The starting design is an antibody Fv set against a DUF5615 domain-containing protein from Alphaproteobacteria. All structures and outcomes described here are computed predictions, and none comes from an experiment.

Target sequence: MLRLLLDECLSPTLVARAQARGVDATHVRFLGKAGYQDYNLIDIILAGEYCFVTNNARDFLKLFAEVEWHDGLVIILPQTRLAEQIVLFEAALDFVGGLDHTINRVVEVHSATDIRLSNLPPDELR

Starting design: VH: QVQLVQSGAEVKKPGASVKVSCKAFGYTSTRYKIHWVRQAPGQGLEWVGWISMLVPLTNYAQKFQGRVTMTRDTSISTAYMELSRLRSDDTAVYYCARQELKKRRFDIWGQGTMVTVSS VL: DIQMTQSPSSVSASVGDRVTIACRASESVLNILNWYQQRPGKAPQLLIYAASKLQSGVPSRFSGSGSGTDFTLTINSLQPEDFATYYCQQNTFDPTTFGGGTKLEIK

Structure prediction before any mutation:
């Protein structure tokens, strides 16, 4: 089952959108209520085996490049108001739902109709 | 040197519960998860689930959903597995194994705990 | 769930022999394929991770190869202490799954 963790930069209301598509999802603000605020976020992402969703490409591409295995990184590049953020997130969910898996994958959402897939680390065995 | 030490062998009747402990020595970080793997006599390895020592999350194999509960006490570096409503085919050696954060392998295993379920 | 099939289920060999054990996944597991050795009465021990990488302290006579669906463990110059059961494990996808094991018997 795909498990999403949404970064603080994204609306927590997107969790319901993911759940409507059968995707298990939570948001970093809900982890703070569970006492996770004292931990490094990348470590929480990896320990929870989450596919992580963020606007912050620069920081997270660097962090994920340093791990042997991760459960996927989804980057919503446009920084938008909530209504458009929902559209972009829904497009990302549709795209990810069409994948066999998200392991070591990066999904970059440039627009609702321009979504790009790559490997990180690069696929040295395929 | 990192070591996982498990609680001693248990003999139980059908319908009872068992709780096995797994204490880590020589490693003070919580940046790992403890997997539980069982092995029935003469059989292969069967994954039961994992518990994170970093975040309050568990993941159970579908076969054990509703019968297994994994807990932890991070202050003493100990993970627990409780299996309820035991039946004879739960007879097995139960191992704990460490998976470090960022690693997808079980690098340290406990010595195993024999659980025998007999009428 | 991804099924891991090991072959052979058992093998008899002499000290000094080269032994190859196969592991096949029901679908691609990329390269997160681990091998464990279990001596009689003992817990499993990690030998090989990421299909081909030797765990620290493991003798160089052990090697692993493969990717995707087909993997092998090779023991060059079999030693008496290599009498054990060998398990492959995919840890790419939830749930992690093990092969059925290969029992290596020394003649």
């Amino acid at each position: 089952m795909l498990r999403l963790l949404l970064d603080e930069c994204l609306s927590p209301t997107l969790v319901a959108r993911a759940q409507a598509r059968g995707v298990d999802a939570t948001h970093v603000r809900f982890l703070g209520k569970a006492g996770y605020q004292d931990y490094n976020l990348i470590d929480i992402i990896l320990a929870g085996e989450y596919c992580f969703v963020t606007n912050n490409a620069r920081d997270f591409l660097k962090l994920f490049a340093e791990v042997e295995w991760h459960d996927g990184l989804v980057i919503i590049l446009p920084q938008t108001r909530l209504a458009e953020q929902i559209v972009l997130f829904e497009a990302a969910l549709d795209f990810v739902g069409g994948l066999d898996h998200t392991i070591n994958r990066v999904v970059e959402v440039h627009s609702a109709t321009d979504i790009r897939l790559s490997n990180l680390p690069p696929d040295e065995l395929r | 040197q990192v070591q996982l030490v498990q609680s001693g062998a248990e003999v139980k009747k059908p319908g009872a519960s068992v709780k096995v402990s797994c204490k880590a020595f020589g490693y003070t970080s919580t940046r790992y998860k403890i997997h539980w793997v069982r092995q029935a006599p003469g059989q292969g390895l069967e994954w039961v689930g994992w518990i994170s020592m970093l975040v309050p999350l568990t993941n159970y194999a579908q076969k054990f959903q509703g019968r297994v509960t994994m807990t932890r006490d991070t202050s003493i570096s100990t993970a627990y597995m409780e299996l309820s409503r035991l039946r004879s085919d739960d007879t097995a050696v139960y191992y704990c194994a460490r998976q470090e954060l960022k690693k997808r392998r079980f690098d340290i295993w406990g010595q195993g705990t024999m659980v025998t379920v007999s009428s | 769930d991804i099924q891991m099939t090991q072959s052979p289920s058992s093998v008899s060999a002499s000290v000094g022999d080269r032994v190859t054990i196969a592991c096949r996944a029901s679908e691609s597991v990329l390269n997160i394929l681990n091998w464990y050795q279990q001596r009689p009465g003992k817990a499993p021990q990690l030998l090989i991770y990421a299909a081909s990488k030797l765990q620290s302290g493991v003798p160089s006579r052990f090697s692993g190869s493969g990717s995707g669906t087909d993997f092998t463990l090779t023991i060059n110059s079999l030693q008496p202490e290599d009498f054990a059961t060998y398990y492959c494990q995919q840890n790419t996808f939830d749930p992690t799954t093990f092969g059925g094991g290969t029992k290596l018997e020394i003649k």

Numbering runs sequentially along each chain shown, and antibody residues are marked heavy or light. The heavy chain meets an acidic surface, where heavy Arg31, Lys33, Arg104 and Arg105 form salt bridges with target Asp43, Glu49, Asp71 and Glu68, respectively. Heavy Leu54 and Leu101 lie against the target helix bearing Asp43 and Ala47. Light Ile32 and Thr92 touch target Trp69, while light Leu30 and Phe93 meet the target loop around His101. Each variant is compared with the reference, the best design so far, which at first is this one.

What happens when p.Leu30His puts a polar ring into light CDR1? Predicted affinity is lower. The histidine keeps leucine's contact with target His101 and adds a hydrogen bond to it. A polar group must shed water to enter an interface, and the new bond may not repay that cost.

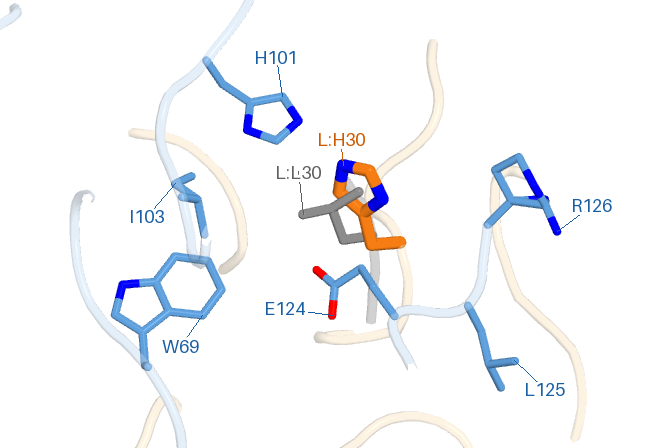
Light p.Leu30His, with the old side chain in gray, the new one in orange and target residues, including His101 and Ile103, in blue. These views use one predicted model apiece and draw its polar contacts as dashes; the discussion ignores those that don't recur across predictions.

Does a hydrophobic side chain next door, light p.Asn31Ile, make a difference? Predicted affinity is about the same, so the reference stays. Asparagine has no lasting target contact, whereas isoleucine reaches target Trp69 and Leu125. Elsewhere, heavy Trp50 loses touch with target Glu49, which may offset the gain.

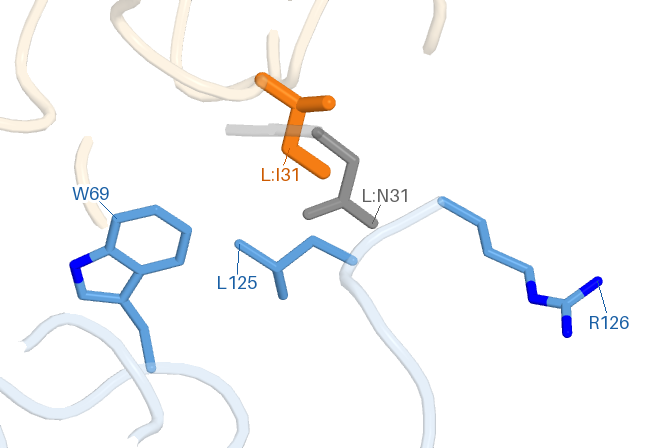
Light p.Asn31Ile beside target Trp69, Leu125 and Arg126.

How does p.Leu54His fare in heavy CDR2? It is predicted to stabilize the complex, and this variant becomes the reference. Histidine stays against target Tyr39 and Asp43 but gives up Ala47. Its neighbours heavy Val55, Pro56 and Leu57 gain contacts with target Asp43, Tyr39 and Tyr36, respectively, so the benefit may come more from how the loop settles than from histidine itself.

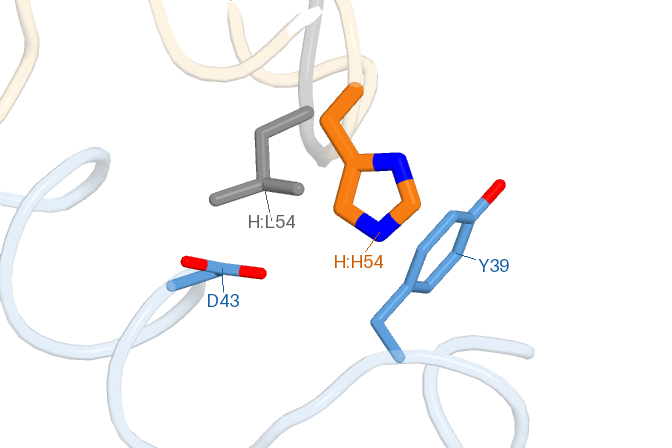
Heavy p.Leu54His near target Tyr39 and Asp43, with the old binder laid onto the new pose.

What does a much larger side chain do one position along, in heavy p.Val55Trp? The swap is predicted to destabilize the complex. Valine nestles among target Tyr36, Tyr39, Asp43 and Ile44. Tryptophan reaches target Lys33 but loses Tyr39, and heavy His54 and Pro56 shed contacts too, suggesting that its bulk disturbs the loop's fit.

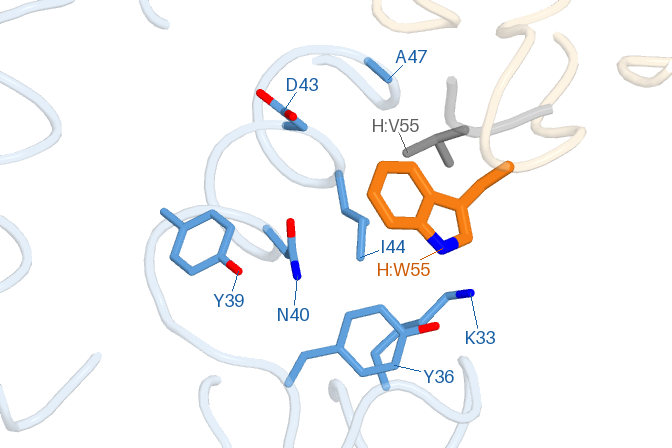
Heavy p.Val55Trp among target Lys33, Tyr36, Tyr39, Asp43 and Ile44.

Does removing a hydroxyl through heavy p.Ser52Ala matter? Predicted affinity is essentially unchanged, and serine stays. Either residue only grazes target Ala47, while contacts elsewhere are both gained and lost. The hydroxyl appears to contribute little.

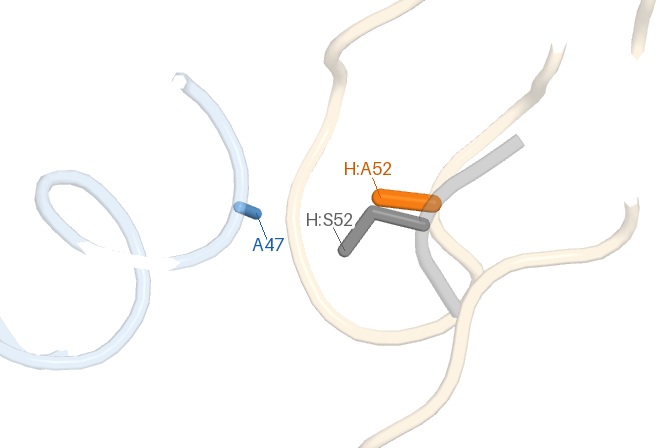
Heavy p.Ser52Ala next to target Ala47.

And if heavy p.Leu57Phe brings an aromatic ring into the same loop? Predicted affinity is higher, and the swap is carried forward. Phenylalanine retains leucine's contacts with target Tyr36 and Ala47 and extends to Ile44 and Gly48. Its broad face probably covers more of the helix, where the small alanine and glycine allow a close approach.

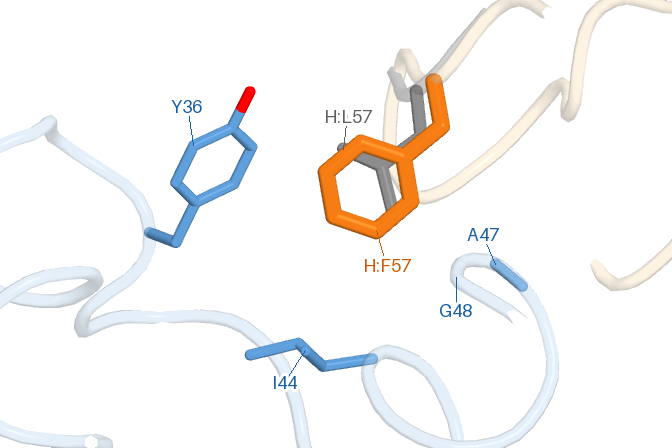
Heavy p.Leu57Phe with target Tyr36, Ile44, Ala47 and Gly48.

With that phenylalanine in place, what comes of restoring leucine through heavy p.His54Leu? The complex is predicted to be about as stable as before, so the reference keeps histidine. Both residues rest against target Tyr39 and Asp43. Heavy Val55 and Pro56 lose contacts while heavy Lys33 and Leu101 gain them. Histidine's earlier advantage therefore seems to depend on its surroundings.

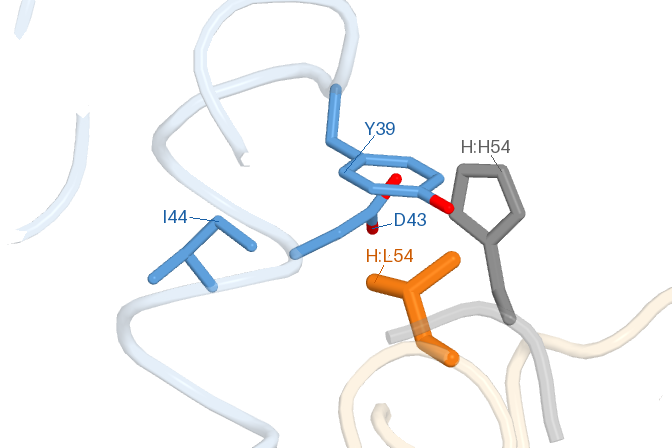
Heavy p.His54Leu beside target Tyr39, Asp43 and Ile44.

What is the effect of adding a positive charge with light p.Asn31Lys? The swap is predicted to stabilize the complex and joins the reference. Neither asparagine nor lysine holds a persistent contact with the target, so the contacts do not explain this result. Longer-range attraction to the acidic surface is one possibility.

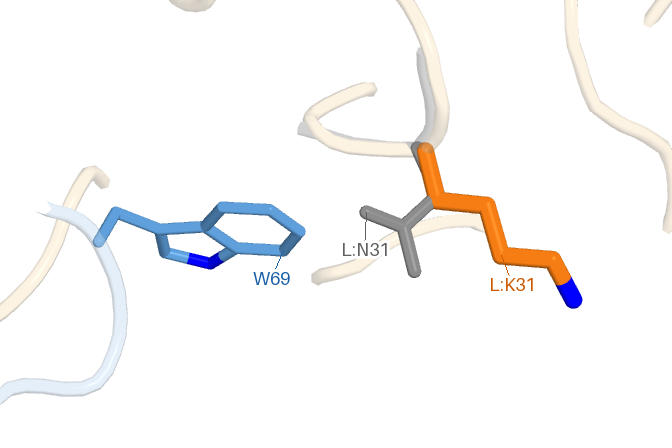
Light p.Asn31Lys shown with target Trp69.

How does the interface respond when heavy p.Lys33Ile trades a charge in CDR1 for a branched hydrocarbon? Predicted affinity is much lower. Lysine forms a salt bridge with target Glu49, lies against Ala47 and donates a hydrogen bond to that alanine's backbone. Isoleucine keeps none of this. The long, charged side chain likely anchors the antibody at the end of the helix.

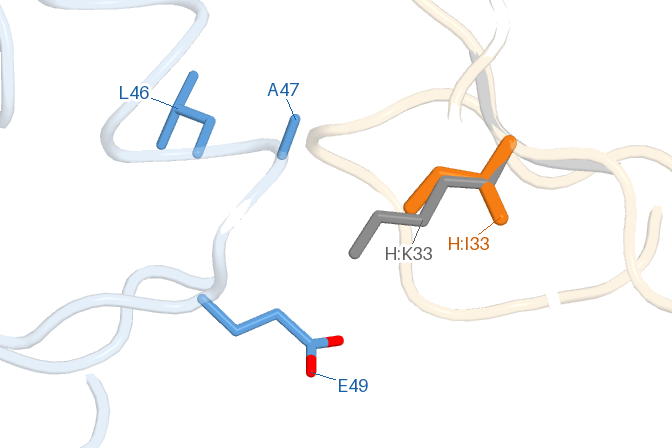
Heavy p.Lys33Ile near target Leu46, Ala47 and Glu49.

What about a trade in the other direction, light p.Leu30Lys? It is predicted to destabilize the complex strongly. Leucine touches both target His101 and Ile103 in the reference. Lysine keeps His101 and gains a salt bridge with target Asp100, but loses Ile103. Nonpolar packing seems to be worth more here than an added ion pair.

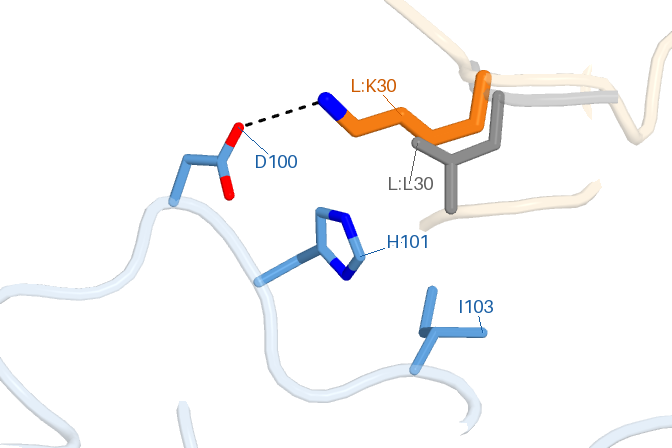
Light p.Leu30Lys with target Asp100, His101 and Ile103.

What follows when p.Arg105Glu reverses a charge in heavy CDR3? Predicted affinity holds roughly level, and arginine is retained. Its salt bridge with target Glu68 gives way to a close approach of like charges, but light Lys53 now pairs with that target glutamate. This substitute partner may cushion the loss.

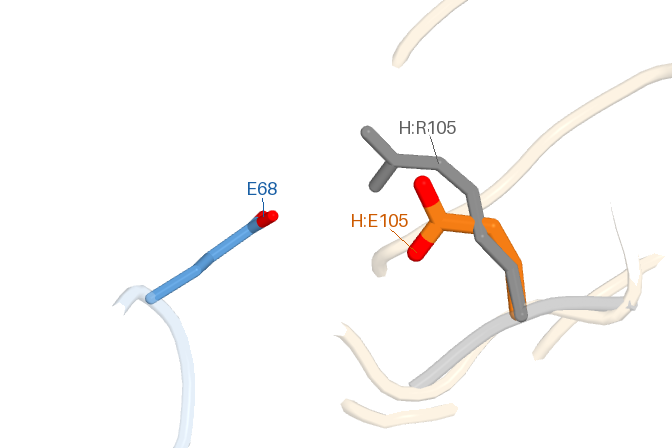
Heavy p.Arg105Glu beside target Glu68.

How does the adjacent arginine take to replacement, in heavy p.Arg104Ile? This variant has far lower predicted affinity. Isoleucine still lies against target Trp69, and its backbone makes a hydrogen bond to target Glu68, but the salt bridge with target Asp71 is gone. Heavy Lys33 and Lys102 also lose hydrogen bonds to the target backbone, so the arginine may help seat the wider interface.

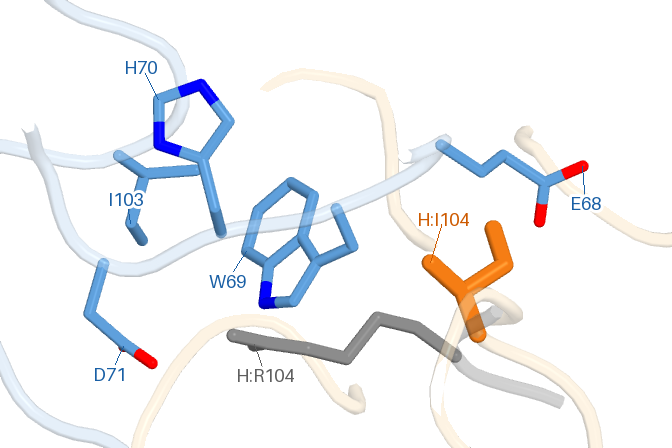
Heavy p.Arg104Ile among target Glu68, Trp69, His70 and Asp71.

Back in heavy CDR2, does exchanging a rigid proline through p.Pro56Tyr change anything? The swap is predicted to be roughly neutral and is not kept. Proline's contact with target Tyr39 is replaced by a hydrogen bond from the new residue's backbone to target Tyr36, plausibly an even exchange.

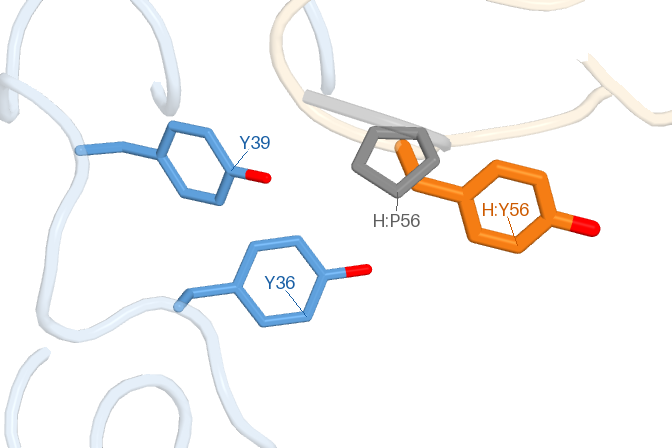
Heavy p.Pro56Tyr near target Tyr36 and Tyr39.

Where does a small polar residue, light p.Leu30Ser, leave the design? Predicted affinity is lower. Serine merely brushes target His101, where leucine spans His101 and Ile103. With histidine and lysine also falling short, this position appears to prefer a nonpolar side chain of leucine's reach.

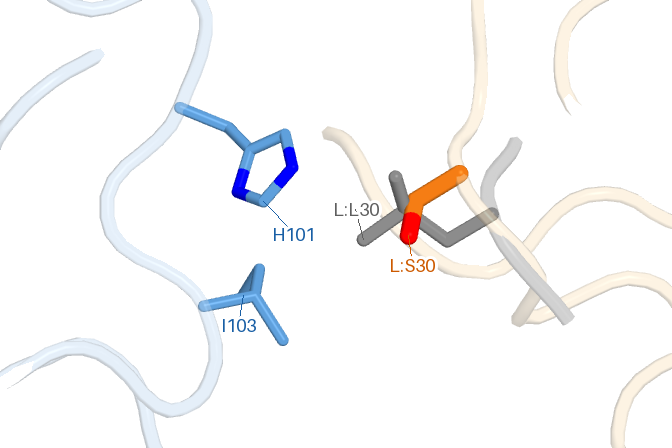
Light p.Leu30Ser beside target His101 and Ile103.

What if an aromatic ring takes arginine's place, in heavy p.Arg104Tyr? The swap is predicted to destabilize the complex greatly. The variant cannot be placed reliably on the target, so its contacts are unknown. Tyrosine lacks the charge that arginine offers target Asp71, and the result fits the inference that this pairing matters.

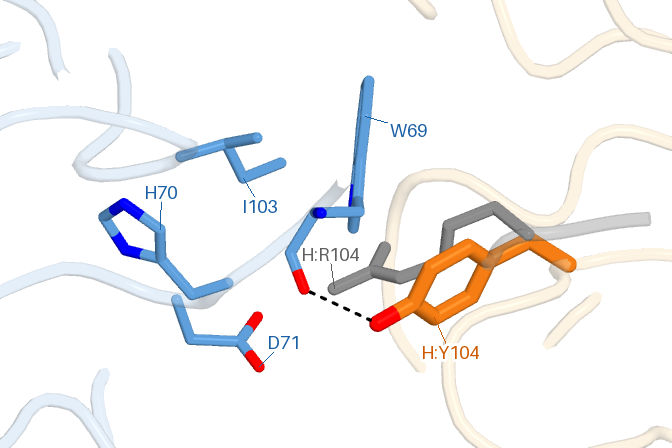
Heavy p.Arg104Tyr shown with target Trp69, His70, Asp71 and Ile103.

How does enlarging a light CDR3 residue with p.Thr92Phe turn out? Predicted affinity is lower than the reference's. Threonine scarcely reaches target Ile103, while phenylalanine presses against both His101 and Ile103. Light Leu30, however, loses its own contact with Ile103, so the ring may be competing for a surface that is already well covered.

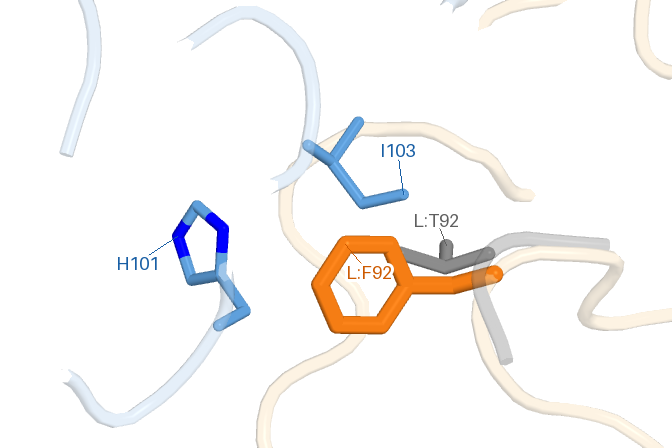
Light p.Thr92Phe next to target His101 and Ile103.

What does a return to leucine do in heavy p.Phe57Leu? It is predicted to destabilize the complex, and phenylalanine stays. Leucine holds on to target Tyr36 and Ala47 but lets go of Ile44, Gly48 and Tyr50. The swaps in both directions agree, supporting the idea that the ring's wider coverage is what helps.

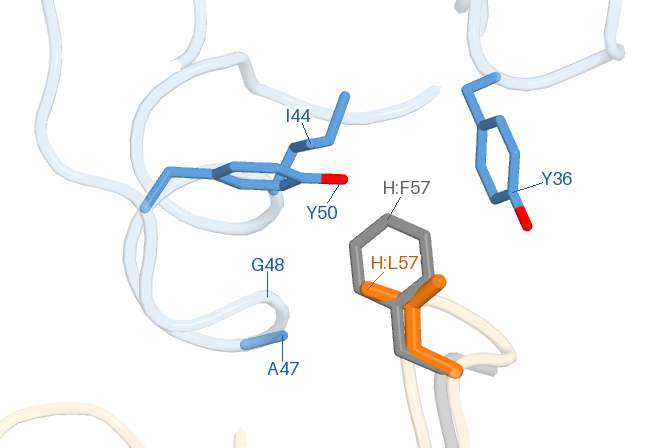
Heavy p.Phe57Leu with target Tyr36, Ile44, Ala47, Gly48 and Tyr50.

The best design of the series combines heavy p.Leu54His, heavy p.Leu57Phe and light p.Asn31Lys. Its predicted affinity is much higher than that of the starting design, and its interface is modelled with confidence.

Final design: VH: QVQLVQSGAEVKKPGASVKVSCKAFGYTSTRYKIHWVRQAPGQGLEWVGWISMHVPFTNYAQKFQGRVTMTRDTSISTAYMELSRLRSDDTAVYYCARQELKKRRFDIWGQGTMVTVSS VL: DIQMTQSPSSVSASVGDRVTIACRASESVLKILNWYQQRPGKAPQLLIYAASKLQSGVPSRFSGSGSGTDFTLTINSLQPEDFATYYCQQNTFDPTTFGGGTKLEIK

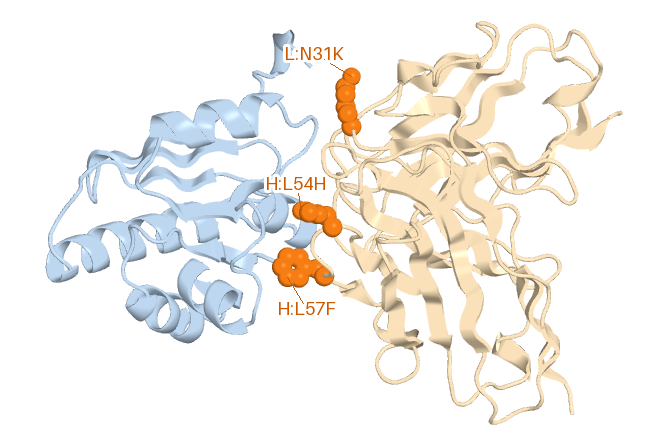
The whole final complex, with the target in pale blue, the binder in pale orange and the side chains that differ from the start as orange spheres.

Against this target, the predictions favor long, positively charged side chains at heavy 33 and 104: a lysine for target Glu49 and the Ala47 backbone, and an arginine that lies along target Trp69 and pairs with Asp71. They also favor fitted nonpolar packing, with an aromatic ring at heavy 57 over target Tyr36, Ile44, Ala47 and Gly48, a compact valine at heavy 55, and leucine at light 30 against target His101 and Ile103. Lysine is preferred at light 31, although it has no direct partner.

There is more latitude at heavy 52, 56 and 105, and at heavy 54 histidine and leucine do about equally well once heavy Phe57 is present. The changes to avoid are removing the charge at heavy 33 or 104, putting polar or charged residues at light 30, and adding bulky rings at heavy 55 or light 92. In these predictions, an extra contact is no guarantee of higher affinity, particularly when it displaces an existing one.